# Nanobody edits against a PAAR domain-containing protein

The target was a PAAR domain-containing protein from Burkholderiaceae, possibly one domain of a longer chain. The binder was a nanobody. Residues are numbered sequentially along each chain, not by an antibody scheme.

Target sequence: MRRFYLKVGDKSSTGGTIIGAIPSCIHHGTPLTFLGAQVVCSACGSTGRIVPKGPRWPDNMMGKEAALDGDLCACNCYPHPVMLASQSTMSQRFESHHLTDRASLATALR

Starting nanobody sequence: QVQLVESGGGLVQAGGSLRLSCAASRSIFSRAWVGWYRQAPGKQRELVADIWNESDPNYADSVKGRFTIARDNAKNTAYLQMNSLKPEDTAVYYCNAISSERGYEALWGQGTQVTVSS

Predicted structure:
């Protein structure tokens, strides 16, 4: 399974737009975004922010943690909208055994 | 199974304060997003406060300067301190957590009622 990195301008499932950037981390001319970055959600009229969902490898970029497709927008919408990547060339890759062990691995590493 | 249990709600006079607690049955808050939502009858659910990094809390405009979100990882509890309460703060308040300890699955509490009388 692959999860693609989110960028400034990427949309949520309800049409929200990512505005938070990691300026020095560029993918094809557009900055990458990060967990906690702001998302302007026109559907509910609030500004939310990207929160994690699903498996991920640690990936620190200039003190920010990478946001991936399938992460959520924590805004006034219920359920939380899903963030959608606009690109398919930069990703994290997961083997099937990684997916079965991620919750256990996260618990064990704590 | 992990449960979130809210407490600290109740009836309070306008201008008063309450502290809501969100206790987890297991250690989940060391690497977690925590949000507090509220919903009054006939109104849209509102995210009033959230925290991902202890130095970067976020607040809805309607509660800025009055509410403070915090967590205590040793006590396995998140908090919402609510000061200068107004009748429009009357709602059911819900705790929501997304933790690496749970593979980033969303956990919700049952809600606690806050009623602010004039």
């Amino acid at each position: 399974m692959r999860r693609f990195y989110l960028k400034v301008g990427d949309k949520s499932s309800t049409g929200g737009t990512i505005i938070g950037a990691i300026p020095s981390c560029i993918h094809h001319g557009t900055p990458l975004t990060f967990l906690g970055a702001q998302v302007v959600c026109s559907a509910c009229g609030s500004t939310g922010r990207i929160v994690p969902k699903g498996p991920r490898w640690p990936d620190n970029m200039m003190g920010k943690e990478a946001a991936l497709d399938g992460d959520l927008c924590a805004c006034n919408c219920y359920p939380h909208p899903v963030m959608l990547a606009s690109q398919s060339t930069m990703s994290q890759r997961f083997e099937s055994h990684h997916l079965t062990d991620r919750a256990s691995l996260a618990t064990a590493l704590r | 199974q992990v449960q979130l249990v809210e407490s600290g709600g109740g009836l309070v006079q306008a201008g008063g304060s309450l502290r809501l607690s969100c206790a987890a049955s297991r250690s989940i808050f060391s690497r977690a997003w925590v949000g507090w939502y509220r919903q009054a009858p006939g109104k849209q659910r509102e995210l009033v406060a959230d925290i991902w990094n202890e130095s970067d809390p976020n607040y809805a405009d309607s509660v800025k300067g009055r509410f403070t979100i915090a967590r205590d990882n040793a006590k396995n509890t998140a908090y919402l301190q609510m000061n200068s309460l107004k009748p429009e703060d009357t709602a059911v308040y819900y705790c929501n957590a997304i933790s690496s300890e749970r593979g980033y699955e969303a956990l919700w509490g049952q809600g606690t009622q806050v009623t602010v009388s004039s």

Structures and changes in binding were all computed; none was measured.

## The site

The nanobody faced a target surface that mixed nonpolar and basic residues. In the starting model, binder W33 (CDR1) packed on target V51 and A74, while W52 (CDR2) covered L35 and P52. In CDR3, I98 sat on V51 and P52, and Y104 lay across P52, K53 and R56. Charge pairs surrounded this core: binder R31 with target E65, and binder D50 and D56 with target R49. From the framework, Y37 and W108 met H80, W108 and R45 met Y78, and E46 and L47 reached the stretch from A74 to N76.

Each variant below was built on the template, meaning the best design so far, and compared with it.

## R31L and D50R

This variant changed R31 in CDR1 to leucine and D50 in CDR2 to arginine. Predicted binding was far weaker, and the template was kept. R31 had paired with target E65, and D50 with target R49. The variant's modelled pose was too uncertain to read new contacts from. Arginine at 50 would probably repel R49, but the two edits were not separated.

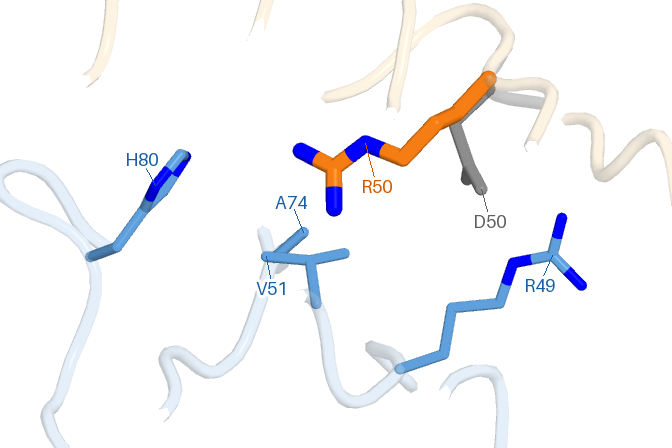
D50R with the target's R49, V51, A74 and H80, the variant laid onto the earlier pose; the old side chain is gray, the new one orange and the target's residues blue. Each close-up shows one of several predicted models, with close polar atoms joined by dashes; some don't hold up in repeat predictions, and the text doesn't count them.

## R31L and G103D

R31L was made again, now with G103D in CDR3. Together they were predicted to strengthen binding, and both entered the template. L31 held no lasting contact, so the pairing with target E65 was gone. G103 had only grazed target G54; D103 formed a backbone-to-backbone H-bond with it and packed on G54 and P55. W52 added contacts with G36 and V51, while D56 let go of R49. An acidic side chain probably suits this stretch, close to K53 and R56, though R31L's share is unknown.

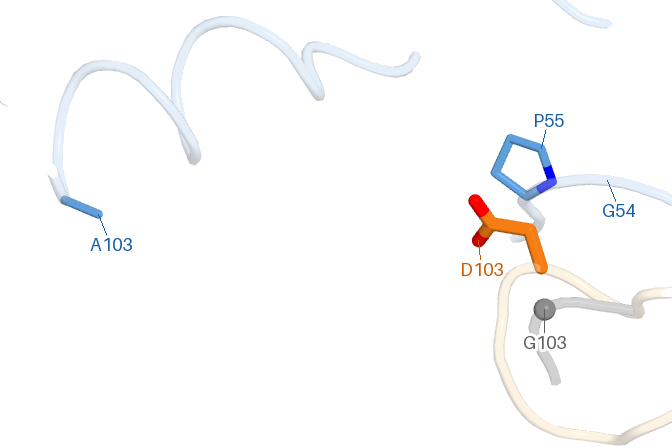
G103D with the target's G54, P55 and A103.

## N96D

The single edit N96D, in CDR3, was predicted to weaken binding, so the template stood. N96 had made only slight contact with target H80, whereas D96 formed an H-bond to it. D56 also regained its backbone H-bond and salt bridge with R49. Against those gains, W108 lost its packing on target Y78. That lost aromatic contact may be part of the cost, but the contacts do not fully explain the result.

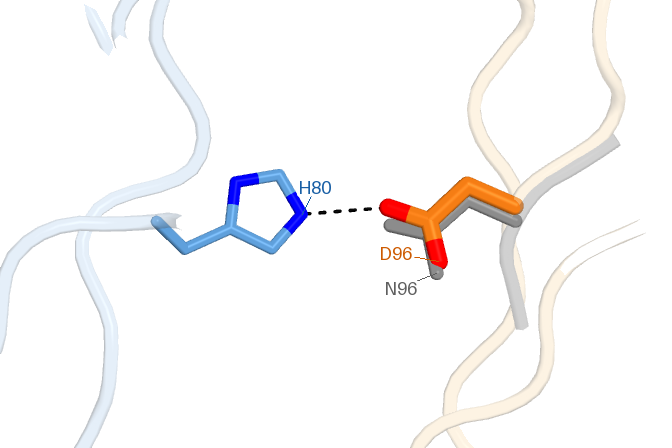
N96D with the target's H80.

## Y104D

Y104D, also in CDR3, was predicted to diminish binding and was not kept. Y104 had packed on target P52, K53 and R56; D104 made only a faint contact with K53. The pose shifted, costing R45 its contact with Y78 and W52 its contacts with G36 and V51. D56 regained its salt bridge with R49, and I98 touched K53 and L72. Aspartate carries a charge opposite to K53 and R56, but it is probably too small to replace the tyrosine ring.

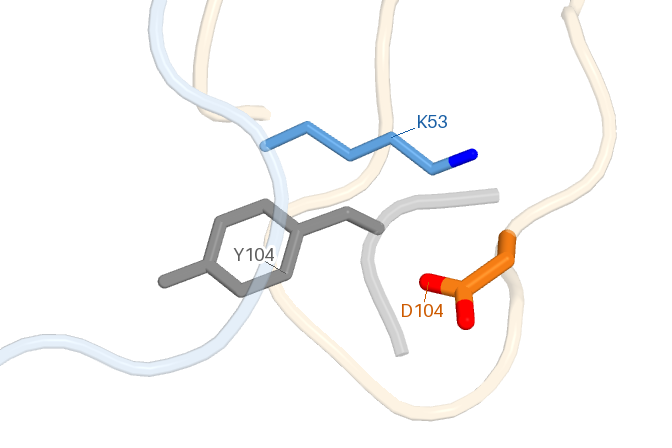
Y104D with the target's K53, the old binder laid onto the new pose.

## I98R

With I98R in CDR3, predicted binding was far weaker, and the template did not change. R98 still packed on target V51 and P52, as I98 had, but the pose moved around it. Y37 lost its packing on H80 and its side-chain H-bond to the backbone of C75, and D103 lost its backbone pairing with G54. D56 regained both of its bonds to R49. A charged side chain is likely a poor fit against the nonpolar V51 and P52.

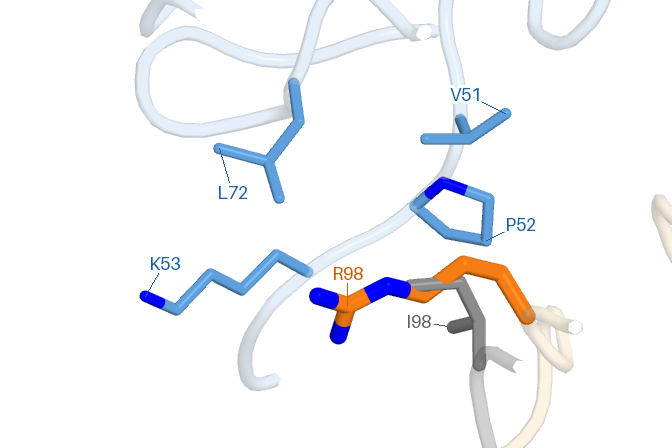
I98R with the target's V51, P52, K53 and L72.

## D103H and Y104R

Two neighbors in CDR3 changed together, D103H and Y104R. The pair was predicted to weaken binding by a large margin, and neither edit was carried forward. The pose shifted. H103 left G54 and P55 for target R102 and L105, while R104 packed on K53, G54 and R56. D56 regained its salt bridge with R49, and W108 packed on H80. Repulsion between R104 and the target's R56 probably hurt, though D103H may have contributed.

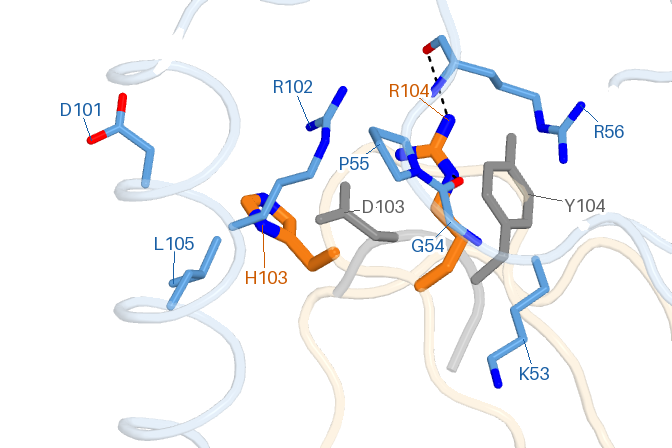
Y104R and D103H with the target's K53, G54, P55, R56, D101, R102 and L105.

## D103L and Y104D

Here Y104D returned, joined by D103L. Predicted binding fell far below the template's, which remained in place. L103 still packed on target G54 and P55 but lost the backbone pairing with G54. D104 formed a backbone H-bond to K53 in place of the tyrosine's broad packing. The pose shifted, W52 lost V51, I98 lost P52, and D56 regained its salt bridge with R49. Y104D alone had cost less, so leucine at 103 probably added to the harm.

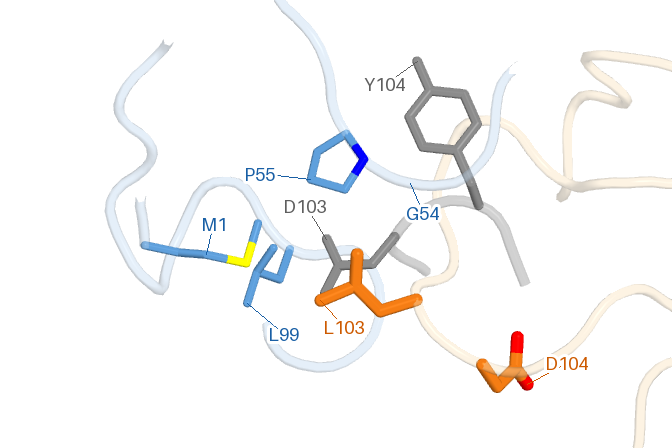
D103L and Y104D with the target's M1, G54, P55 and L99, the old binder laid onto the new pose.

## I98E and D103Y

This variant combined I98E with D103Y, both in CDR3. It was predicted to bind far more weakly, and the template was retained. E98 gained a salt bridge with target K53, an H-bond to H80 and packing on L72, but gave up V51 and P52. Y103 moved from G54 and P55 to the target's A103. In the shifted pose R45 lost Y78 and Y104 lost P52 and K53, while W33 gained H80. The new polar bonds probably did not repay the lost nonpolar packing; the edits' shares cannot be separated.

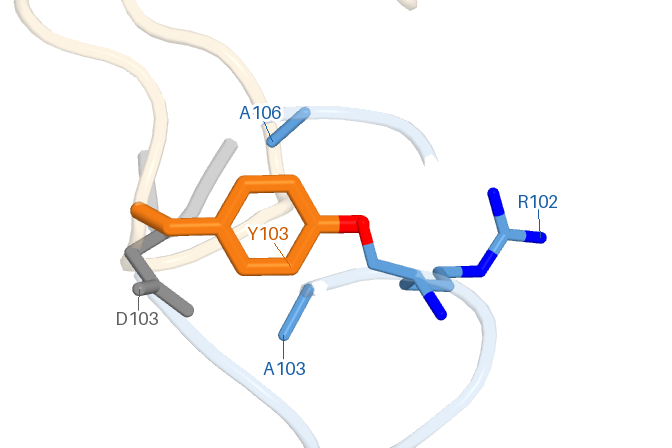
D103Y with the target's R102, A103 and A106, the old binder laid onto the new pose.

## D50G and N58L

Two CDR2 positions changed, D50G and N58L. Predicted binding was far weaker, and both edits were dropped. D50 had formed a salt bridge with target R49, and N58 had packed on the same arginine. No reliable pose emerged for the variant, so its contacts cannot be described. Glycine has no side chain to pair with R49, which may have mattered, but N58L could equally be involved.

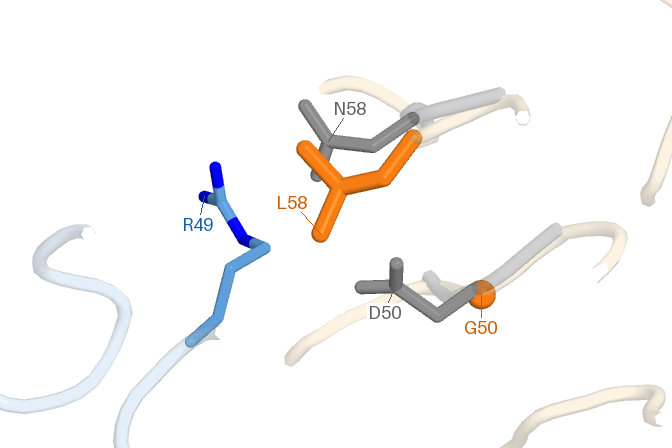
N58L and D50G with the target's R49, the variant laid onto the earlier pose.

## D103G

D103G restored the original glycine in CDR3, leaving L31 in place. It was predicted to weaken binding, so D103 stayed. G103 kept the backbone pairing with target G54 but lost the packing on G54 and P55. W52 also lost G36 and V51, while D56 regained its salt bridge with R49. This single edit isolates position 103: the aspartate side chain itself appears to help, probably because its charge suits the basic surroundings.

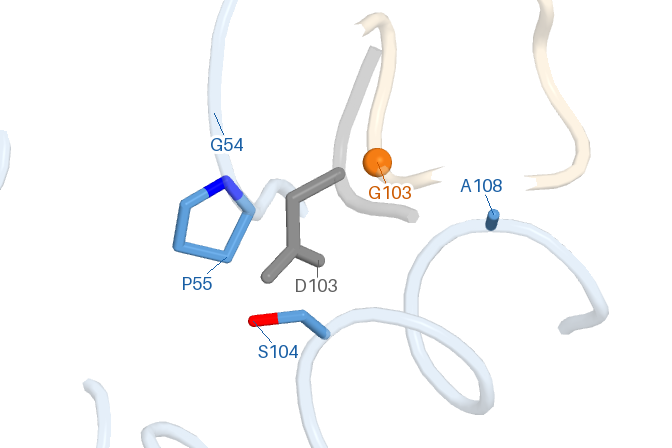
D103G with the target's G54, P55, S104 and A108.

## W33E and D50L

W33E in CDR1 was paired with D50L in CDR2. The variant was predicted to diminish binding greatly, and the template was unchanged. W33 had packed on target V51 and A74, and D50 had held R49 by a salt bridge. The new pose was too doubtful to interpret. A charged glutamate probably cannot replace tryptophan against those nonpolar residues, but D50L also removed a charge pair, so the blame cannot be divided.

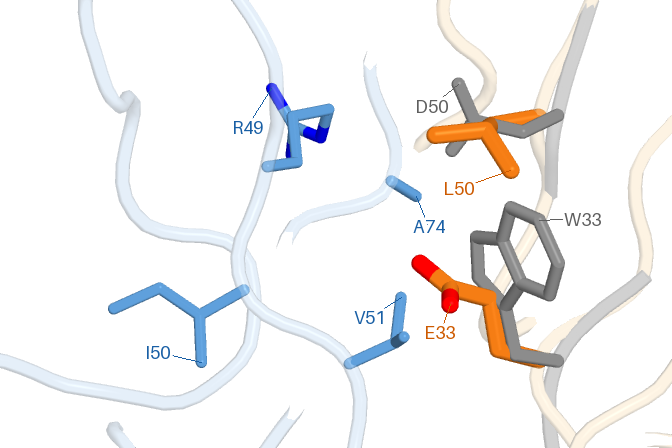
W33E and D50L with the target's R49, I50, V51 and A74, the variant laid onto the earlier pose.

## A32V and N58S

A32V in CDR1 was joined by N58S in CDR2. Predicted binding was stronger, and both edits were added to the template. The contacts themselves changed little: V32 just reached target P52, where A32 had no lasting contact, and S58 only brushed R49, on which N58 had packed. Those contacts do not explain the gain, and nothing shows which edit produced it.

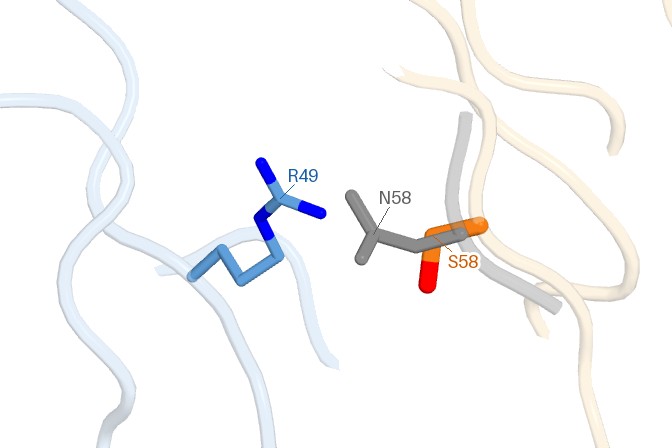
N58S with the target's R49.

## A106E

A single CDR3 edit, A106E, was predicted to boost binding and joined the template. A106 had touched nothing steadily, whereas E106 packed on target L72. L47 lost its packing on A74 in exchange. Beyond the added contact, the glutamate's negative charge may suit a site with several basic residues.

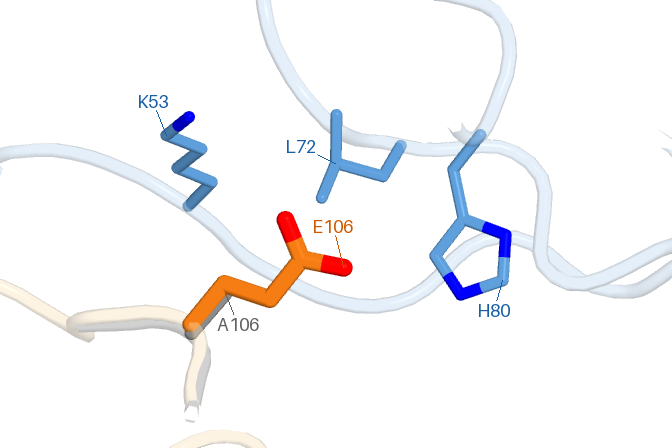
A106E with the target's K53, L72 and H80.

## N53S and N96Y

N53S in CDR2 accompanied N96Y in CDR3. Predicted binding was weaker, and neither edit was kept. Position 53 had no steady contact before or after. N96 had an H-bond to target H80; Y96 kept one and packed on the same histidine. However, Y37 lost its H-bond to the backbone of C75, and W108 lost its packing on H80. The bulkier tyrosine probably disturbed these neighboring contacts.

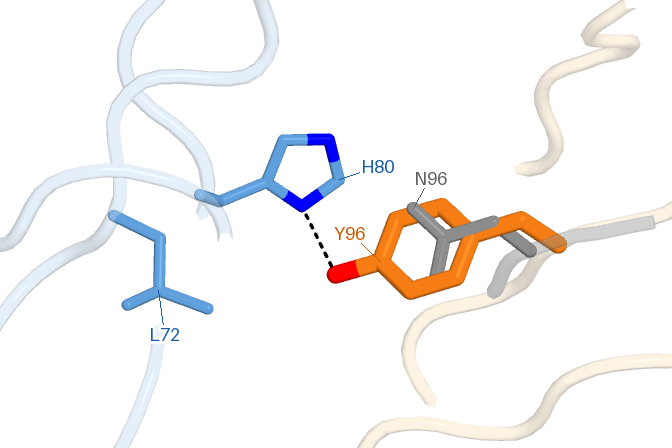
N96Y with the target's L72 and H80.

## D50E and E106Y

D50E in CDR2 was tried with E106Y in CDR3. The pair was predicted to weaken binding, and the template held. By this stage D50 no longer had a steady contact, yet E50 formed a salt bridge with target R49. Y106 kept the packing on L72 and added both packing and an H-bond to H80. With contacts gained at both positions, the contact picture does not explain the loss.

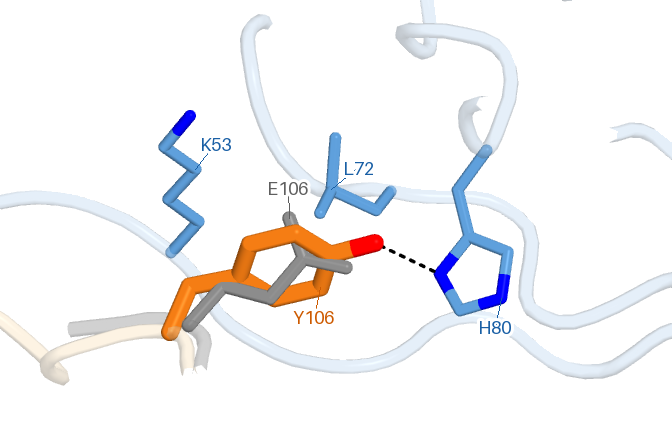
E106Y with the target's K53, L72 and H80.

## I98T and Y104N

Two CDR3 contact residues were replaced, as I98T and Y104N. Predicted binding was weaker, and I98 and Y104 were retained. T98 still packed on target V51 and its side chain bonded to the backbone of P52, but N104 barely met K53. The pose shifted: N96 lost its H-bond to H80, and D103 lost its packing and backbone pairing with G54. V32 gained P52, W52 gained I50, and S100 gained R56. Both replacements are smaller and more polar, which probably weakened the nonpolar packing.

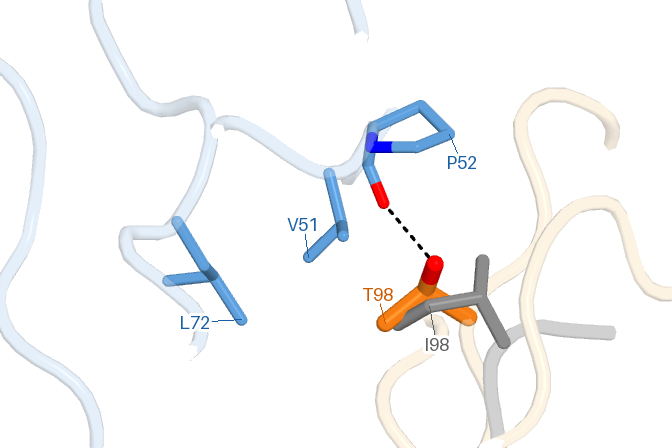
I98T with the target's V51, P52 and L72.

## E54D and R102P

The variant held E54D in CDR2 and R102P in CDR3. Predicted binding was essentially unchanged, and neither edit was adopted. Position 54 had no steady contact either way. The binder's R102 had only skimmed the target's own R102, and P102 lost even that. Y104 gained a backbone pairing with target G54, while D103 lost its packing there. Neither original side chain had much contact to lose, which fits the flat result.

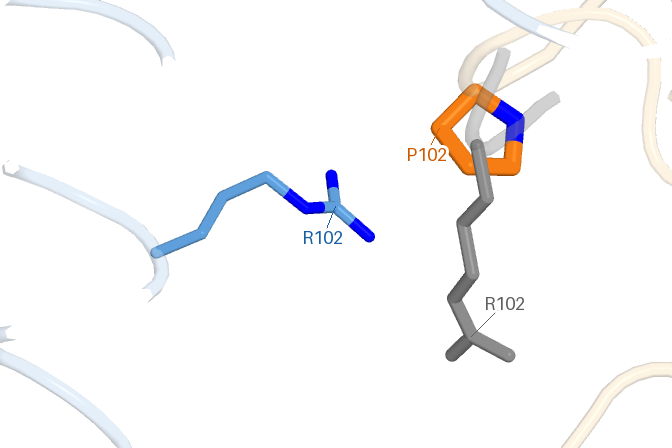
The binder's R102P with the target's R102.

## The final design

The best design was the template carrying R31L, A32V, N58S, G103D and A106E. Its predicted binding was far stronger than the starting design's, and its modelled interface was confident.

Final nanobody sequence: QVQLVESGGGLVQAGGSLRLSCAASRSIFSLVWVGWYRQAPGKQRELVADIWNESDPSYADSVKGRFTIARDNAKNTAYLQMNSLKPEDTAVYYCNAISSERDYEELWGQGTQVTVSS

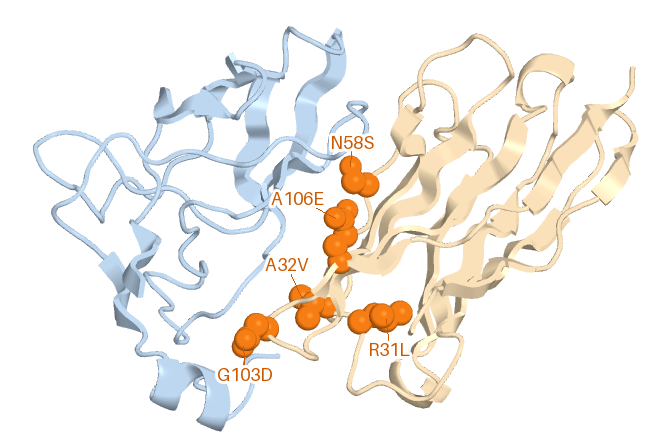
The whole final complex, with the target pale blue, the binder pale orange and the side chains that differ from the start shown as orange spheres.

## What this target wants from a binder

The predictions favor a nonpolar and aromatic core. W33 on V51 and A74, W52 across L35, G36, V51 and P52, and I98 on V51 and P52 carried it in the final model. At 98, arginine alone was costly, and glutamate and threonine also did poorly in paired edits. The case for W33 rests on one paired edit, and W52 was never changed.

Position 104 favored tyrosine, whose ring covered P52, K53 and R56. Aspartate alone was worse, and arginine, the one basic replacement, came out far worse alongside D103H. Position 103 favored aspartate: glycine alone was worse, while histidine, leucine and tyrosine failed in company. In the final model D103 also formed a salt bridge with the target's R102.

Near H80, asparagine at 96 was preferred to aspartate, and to tyrosine in a paired edit. Glutamate at 106 beat alanine in a clean comparison; tyrosine there did worse, but only alongside D50E.

Charge pairs with R49 deserve caution. Arginine, glycine and leucine at 50 all accompanied large predicted losses, yet the final D50 made no steady contact, and several weaker variants regained the bridge from D56. The predictions favor protecting the nonpolar core and the acidic 103 position before chasing that bond, and avoiding basic side chains beside K53 and R56.